Designing an antibody Fv against Gp65

An asparagine on a loop of Gp65, a protein from Burkholderiaceae, stands out at this binding site: the starting antibody's light chain hydrogen-bonds to it with both backbone and side-chain atoms. Every structure and binding outcome here is computed, not measured.

Target sequence: MSEIACIELSSVPAPLVSCAARRVDGKSGDRVIAFNGCPVVGREVDGGEIEFSFPRTIEIRESLIDWMLYWGIPFRVMP

Starting design: VH: QVQLVQSGAEVKKPGASVKVSCKAFGYTSTGISWHWVRQAPGQGLEWVGWIGSNDDFANYAQKFQGRVTMTRDTSISTAYMELSRLRSDDTAVYYCARFLSPRTPEYIWGQGTMVTVSS VL: DIQMTQSPSSVSASVGDRVTIACRASESIFNELNWYQQRPGKAPQLLIYAASKLASGVPSRFSGSGSGTDFTLTINSLQPEDFATYYCQQYLGDHYTFGGGTKLEIK

Binder residues are marked heavy or light, and unmarked residues belong to Gp65. Numbering runs sequentially along each chain, not by an antibody scheme. Each mutant is made from, and compared with, the best design so far, called the template.

1. Q: Heavy Arg103 forms a salt bridge with Asp66, the backbones of light Tyr91 and Leu92 hydrogen-bond to Asn36, and the leucine touches Pro15, Leu16 and Trp71. What follows from heavy Arg103 to Asp, light Tyr91 to His and light Leu92 to Ile? A: The mutant is inferior by the score and cannot be placed reliably. Repulsion from Asp66 is plausible, but no edit is isolated.

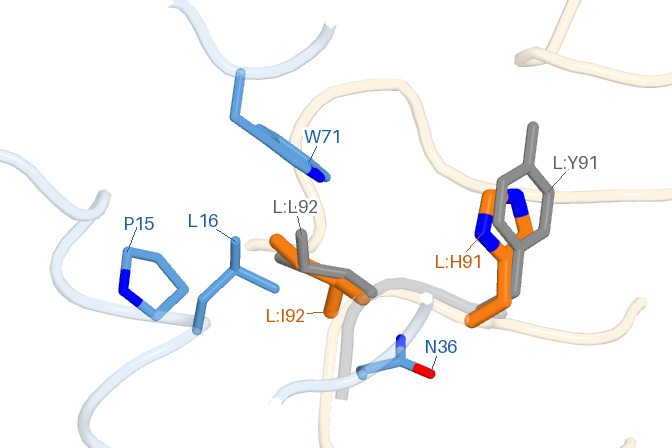
Light Leu92 to Ile and Tyr91 to His, overlaid on the template's pose (old side chains gray, new orange), with target Pro15, Leu16, Asn36 and Trp71 in blue. In every panel, a dashed line is a polar contact in that particular model; the text follows the consensus of the predictions, so the two can differ.

2. Q: Heavy Pro102 rests on Trp67, and the light Gly93 backbone hydrogen-bonds to Asn36. What if both become Tyr? A: Binding is predicted to diminish sharply. The pose is uncertain, so crowding by either ring is only a guess.

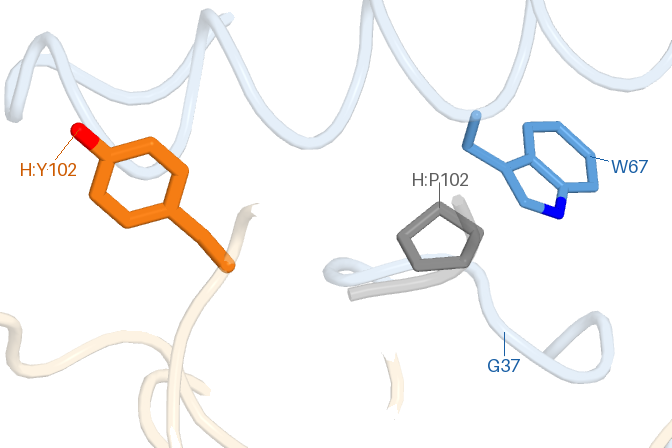
Heavy Pro102 to Tyr, overlaid on the template's pose near Gly37 and Trp67.

3. Q: Light Leu92 touches Pro15, Leu16 and Trp71, and both it and light Tyr96 hydrogen-bond to Asn36. How do light Leu92 to Gly and Tyr96 to Phe fare? A: The calculation strongly disfavors them and yields no dependable pose. Losing the leucine side chain, the tyrosine hydroxyl or both could be responsible.

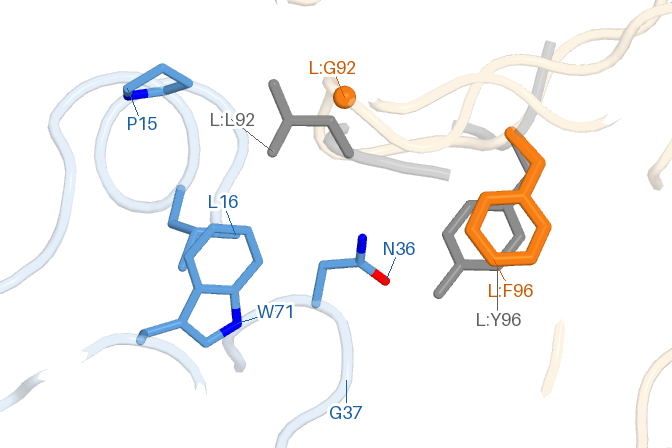
Light Tyr96 to Phe and Leu92 to Gly, overlaid on the template's pose near Pro15, Asn36 and Trp71.

4. Q: Heavy Asp55 hydrogen-bonds to the Val41 backbone. What does heavy Asp55 to Glu do? A: The mutant is less likely to bind, by the model, and its placement is unclear. The charge is unchanged, so the extra length probably suits that bond poorly.

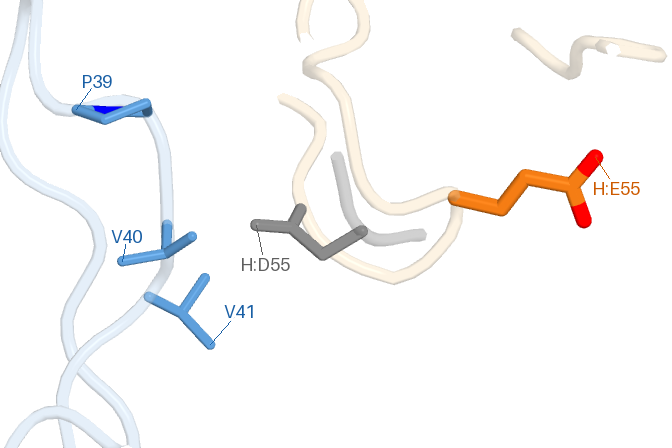
Heavy Asp55 to Glu, overlaid on the template's pose near Val40 and Val41.

5. Q: Heavy Pro102 touches Trp67, and light Phe30 touches Pro15. What about heavy Pro102 to Phe with light Phe30 to Leu? A: The mutant is superior by the score and becomes the template. Heavy Phe102 lies against Gly37, Tyr70 and Trp71, while light Leu30 meets Trp71. Covering these helix aromatics probably helps, though the credit cannot be divided.

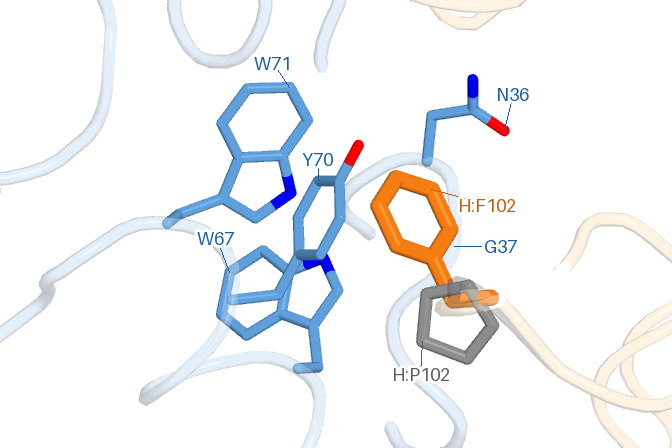
Heavy Pro102 to Phe, with Gly37, Trp67, Tyr70 and Trp71.

6. Q: Heavy Ser29 grazes Glu59, heavy Gly52 has no lasting contact, and heavy Asn54 touches Ile60 and hydrogen-bonds to the Pro39 backbone. What comes of heavy Ser29 to Phe, Gly52 to Leu and Asn54 to Tyr? A: They are predicted to boost binding, and all are kept. Heavy Leu52 covers Pro39 and Val40, heavy Tyr54 stays on Ile60, and heavy Phe29 finds no stable partner. Heavy Asp55, Phe102 and Arg103 gain Val40, Asn36 and Tyr70, respectively. Burying the nonpolar loop is a likely benefit.

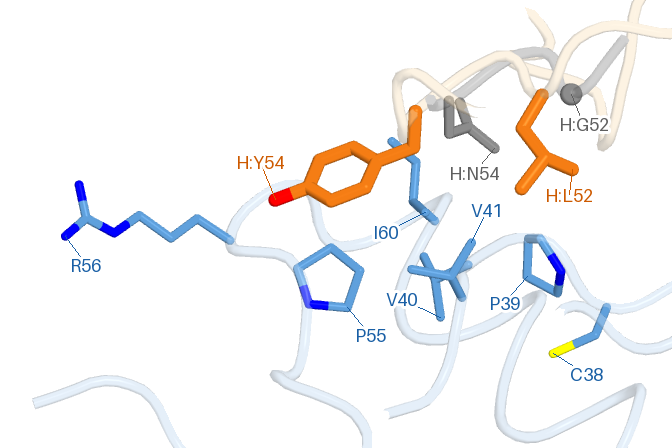
Heavy Asn54 to Tyr and Gly52 to Leu, with Pro39, Val40 and Ile60.

7. Q: Light Leu30 leans on Trp71. How does light Leu30 to Ile compare? A: It is about level by the score, so the template stays. The isomer also reaches Trp71 and apparently does the same job.

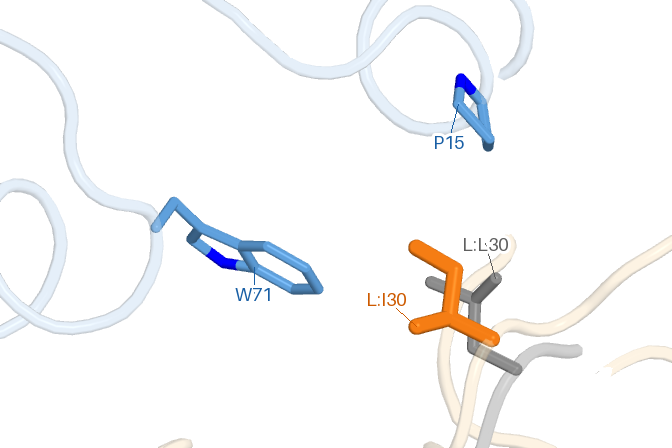
Light Leu30 to Ile, with Pro15 and Trp71.

8. Q: Heavy Tyr54 touches Ile60, and the light Gly93 backbone bonds to Asn36. What about heavy Tyr54 to Gln with light Gly93 to Ile? A: The calculation disfavors the pair. Both contacts survive and light Ile93 adds Cys19, but heavy Leu52 loses Pro39 and heavy Asp55 loses Val40. Looser CDR-H2 packing may be the cost.

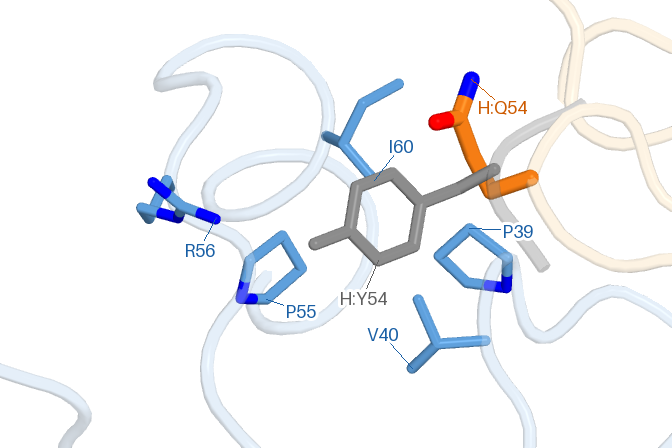
Heavy Tyr54 to Gln, with Pro39, Val40 and Ile60.

9. Q: Heavy Tyr54 sits against Ile60. What does heavy Tyr54 to Phe do? A: Predicted binding is about the same, and the template stands. The ring still meets Ile60, suggesting that the hydroxyl contributes little.

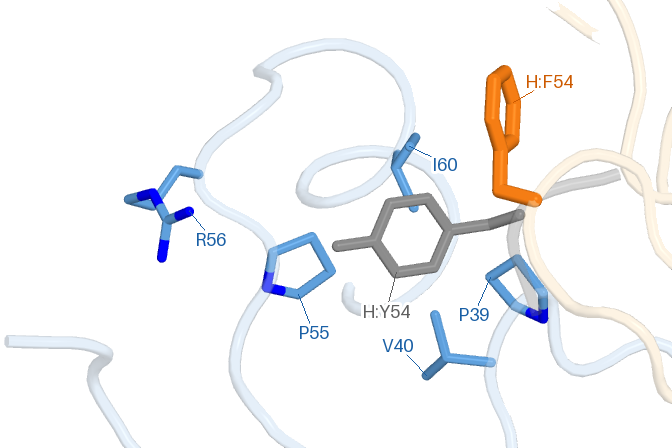
Heavy Tyr54 to Phe, with Pro39 and Ile60.

10. Q: Heavy Leu52 covers Pro39 and Val40. What follows from heavy Leu52 to Gly? A: The mutant is far less likely to bind, by the model. Glycine holds neither contact, and heavy Asp55 loses Val40, although heavy Tyr54 picks up Pro39. This lone reversal shows that the leucine matters, probably by filling space against the loop.

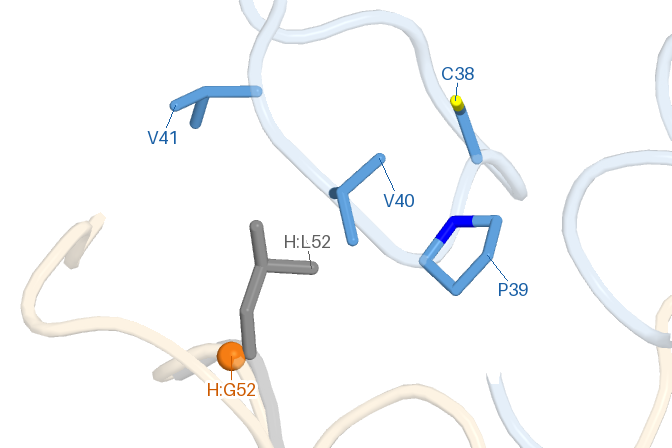
Heavy Leu52 to Gly, with Pro39 and Val40.

11. Q: Heavy Phe57 spans Val41 and the strand residues Ala21, Arg23, Val32 and Ala34. How does heavy Phe57 to Tyr fare? A: The calculation has no clear preference, so the edit is not kept. A new hydrogen bond to Arg23 may be offset by lost packing, both on Val32 and between heavy Arg103 and Asp66.

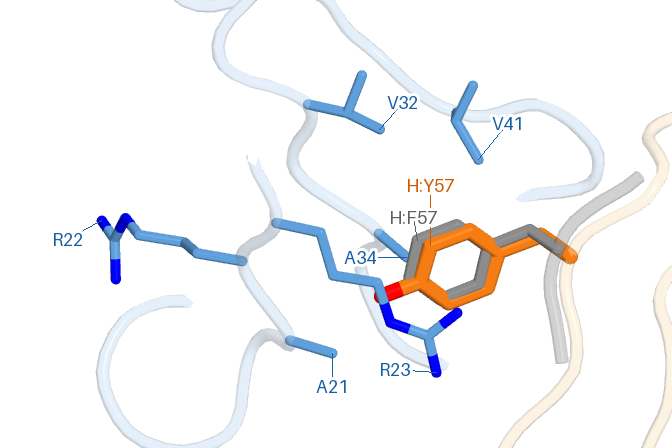
Heavy Phe57 to Tyr, with Ala21, Arg23, Val32, Ala34 and Val41.

12. Q: Heavy Phe102 touches Asn36, Gly37, Tyr70 and Trp71; heavy Arg103 pairs with Asp66 and touches Tyr70; light Leu92 meets Pro15, Trp71 and Asn36. What about heavy Phe102 to Val, heavy Arg103 to Asn and light Leu92 to Ser? A: The mutant is far inferior by the score, with no trustworthy pose. Smaller side chains and the missing positive charge could each contribute.

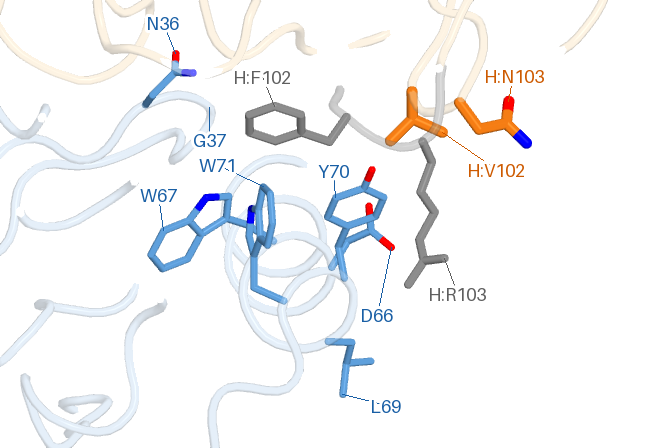
Heavy Phe102 to Val and Arg103 to Asn, overlaid on the template's pose near Asp66, Tyr70 and Trp71.

13. Q: The light Gly93 backbone bonds to Asn36, while light Asp94 skims Cys19, Ala20, Ala21 and Asn36. What do light Gly93 to Ser and Asp94 to Phe do? A: They are predicted to diminish binding. Light Phe94 settles on Cys19, Ala20 and Asn36, and heavy Tyr54 gains Pro39, but light Ser93 lacks the hydrogen bond. The added packing may not repay a disturbed CDR-L3 backbone.

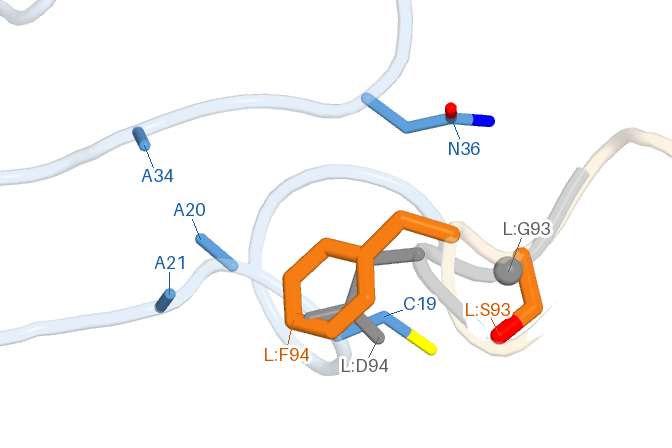
Light Asp94 to Phe and Gly93 to Ser, with Cys19, Ala20 and Asn36.

14. Q: Heavy Tyr54 touches Ile60; heavy Phe102 meets Asn36, Gly37, Tyr70 and Trp71; light Leu92 meets Pro15, Trp71 and Asn36. What comes of heavy Tyr54 to Lys, heavy Phe102 to Leu and light Leu92 to Val? A: The calculation strongly disfavors them. Heavy Lys54 keeps Ile60, heavy Leu102 lies on Trp67 and Tyr70, and light Val92 retains only Pro15. Heavy Arg103 also loses Tyr70. Reduced contact with Asn36 and Trp71 may explain the drop, but no single edit can be blamed.

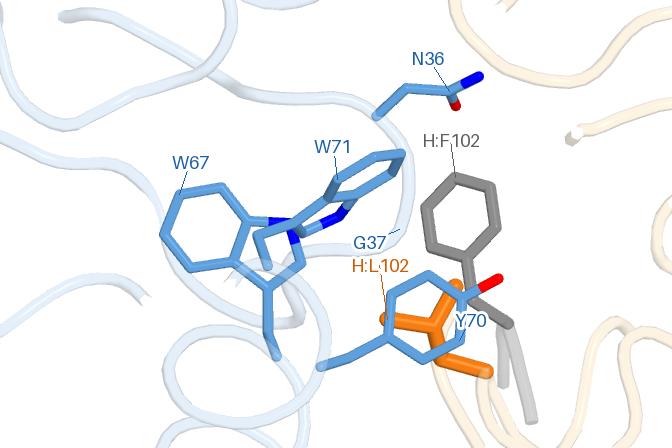
Heavy Phe102 to Leu, with Gly37, Trp67, Tyr70 and Trp71.

15. Q: Heavy Ile32 fits against Gly37 and Pro39. How does heavy Ile32 to Leu compare? A: It is less likely to bind, by the model. The leucine keeps only Pro39, heavy Phe102 loses Asn36, and heavy Arg103 loses Tyr70. Branching near the backbone seems to suit this loop better.

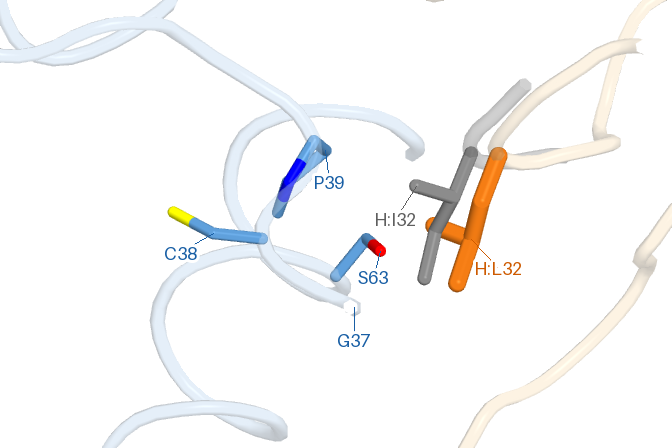
Heavy Ile32 to Leu, with Gly37 and Pro39.

16. Q: Heavy Phe102 contacts Asn36, Gly37, Tyr70 and Trp71. What does heavy Phe102 to Leu do alone? A: It is favored by the calculation and enters the template. The leucine keeps Gly37, Tyr70 and Trp71, while light Gly93 loses its bond to Asn36. These contacts do not explain the gain. Mutant 14 evidently suffered from its other edits or their combination with this one.

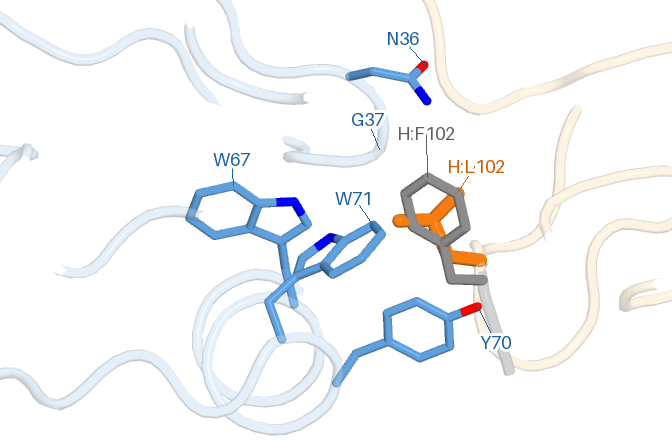
Heavy Phe102 to Leu, with Asn36, Gly37, Tyr70 and Trp71.

17. Q: Heavy Asp55 touches Val40 and hydrogen-bonds to the Val41 backbone; light Leu92 touches Trp71 and bonds to Asn36. What about heavy Asp55 to Ile with light Leu92 to Val? A: The mutant is inferior by the score. Heavy Ile55 keeps only Val40, and light Val92 meets only Pro15. Among other shifts, heavy Leu102 trades Trp71 for Trp67. The lost hydrogen bonds and reduced cover on Trp71 are plausible causes.

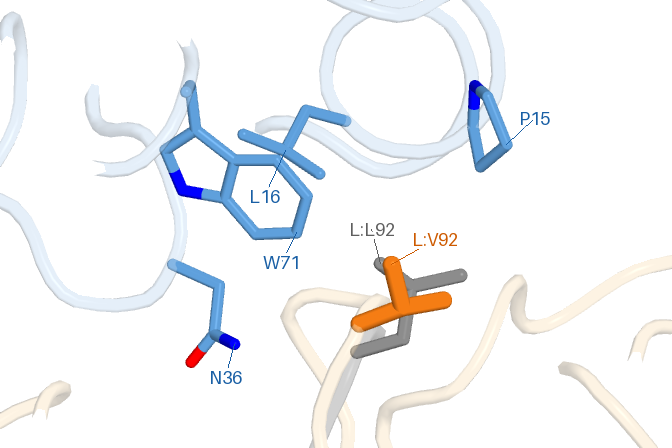
Light Leu92 to Val, with Pro15, Asn36 and Trp71.

The best design overall is mutant 16, far superior to the start by the score and with a confidently predicted interface. It carries heavy Ser29 to Phe, Gly52 to Leu, Asn54 to Tyr and Pro102 to Leu, plus light Phe30 to Leu.

Final design: VH: QVQLVQSGAEVKKPGASVKVSCKAFGYTFTGISWHWVRQAPGQGLEWVGWILSYDDFANYAQKFQGRVTMTRDTSISTAYMELSRLRSDDTAVYYCARFLSLRTPEYIWGQGTMVTVSS VL: DIQMTQSPSSVSASVGDRVTIACRASESILNELNWYQQRPGKAPQLLIYAASKLASGVPSRFSGSGSGTDFTLTINSLQPEDFATYYCQQYLGDHYTFGGGTKLEIK

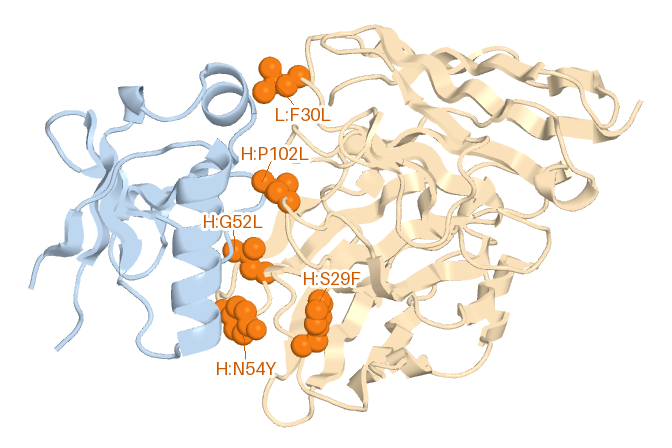
The final complex, with Gp65 pale blue, the binder pale orange and side chains that differ from the start as orange spheres.

Against the Gp65 loop from Gly37 to Val41, the predictions favor closely fitting nonpolar side chains, Leu at heavy 52 and Ile at heavy 32, with a short hydrogen-bond acceptor, Asp, at heavy 55. Either Phe or Tyr serves at heavy 54, on Ile60, and at heavy 57, on the strands.

Around Tyr70 and Trp71, they favor Leu over Phe at heavy 102 and accept Leu or Ile at light 30. Light Glu32 hydrogen-bonds to Tyr70 but is never varied. The predictions also support keeping positive heavy Arg103 opposite Asp66, and light Tyr91, Leu92, Gly93 and Tyr96 around Asn36, although that evidence comes only from combined edits.

By the model, the things to avoid are removing the heavy 52 side chain, lengthening heavy 55 and moving the branch at heavy 32. Replacing light Leu92 or Gly93 also looks risky, since every mutant that does so is disfavored by the calculation.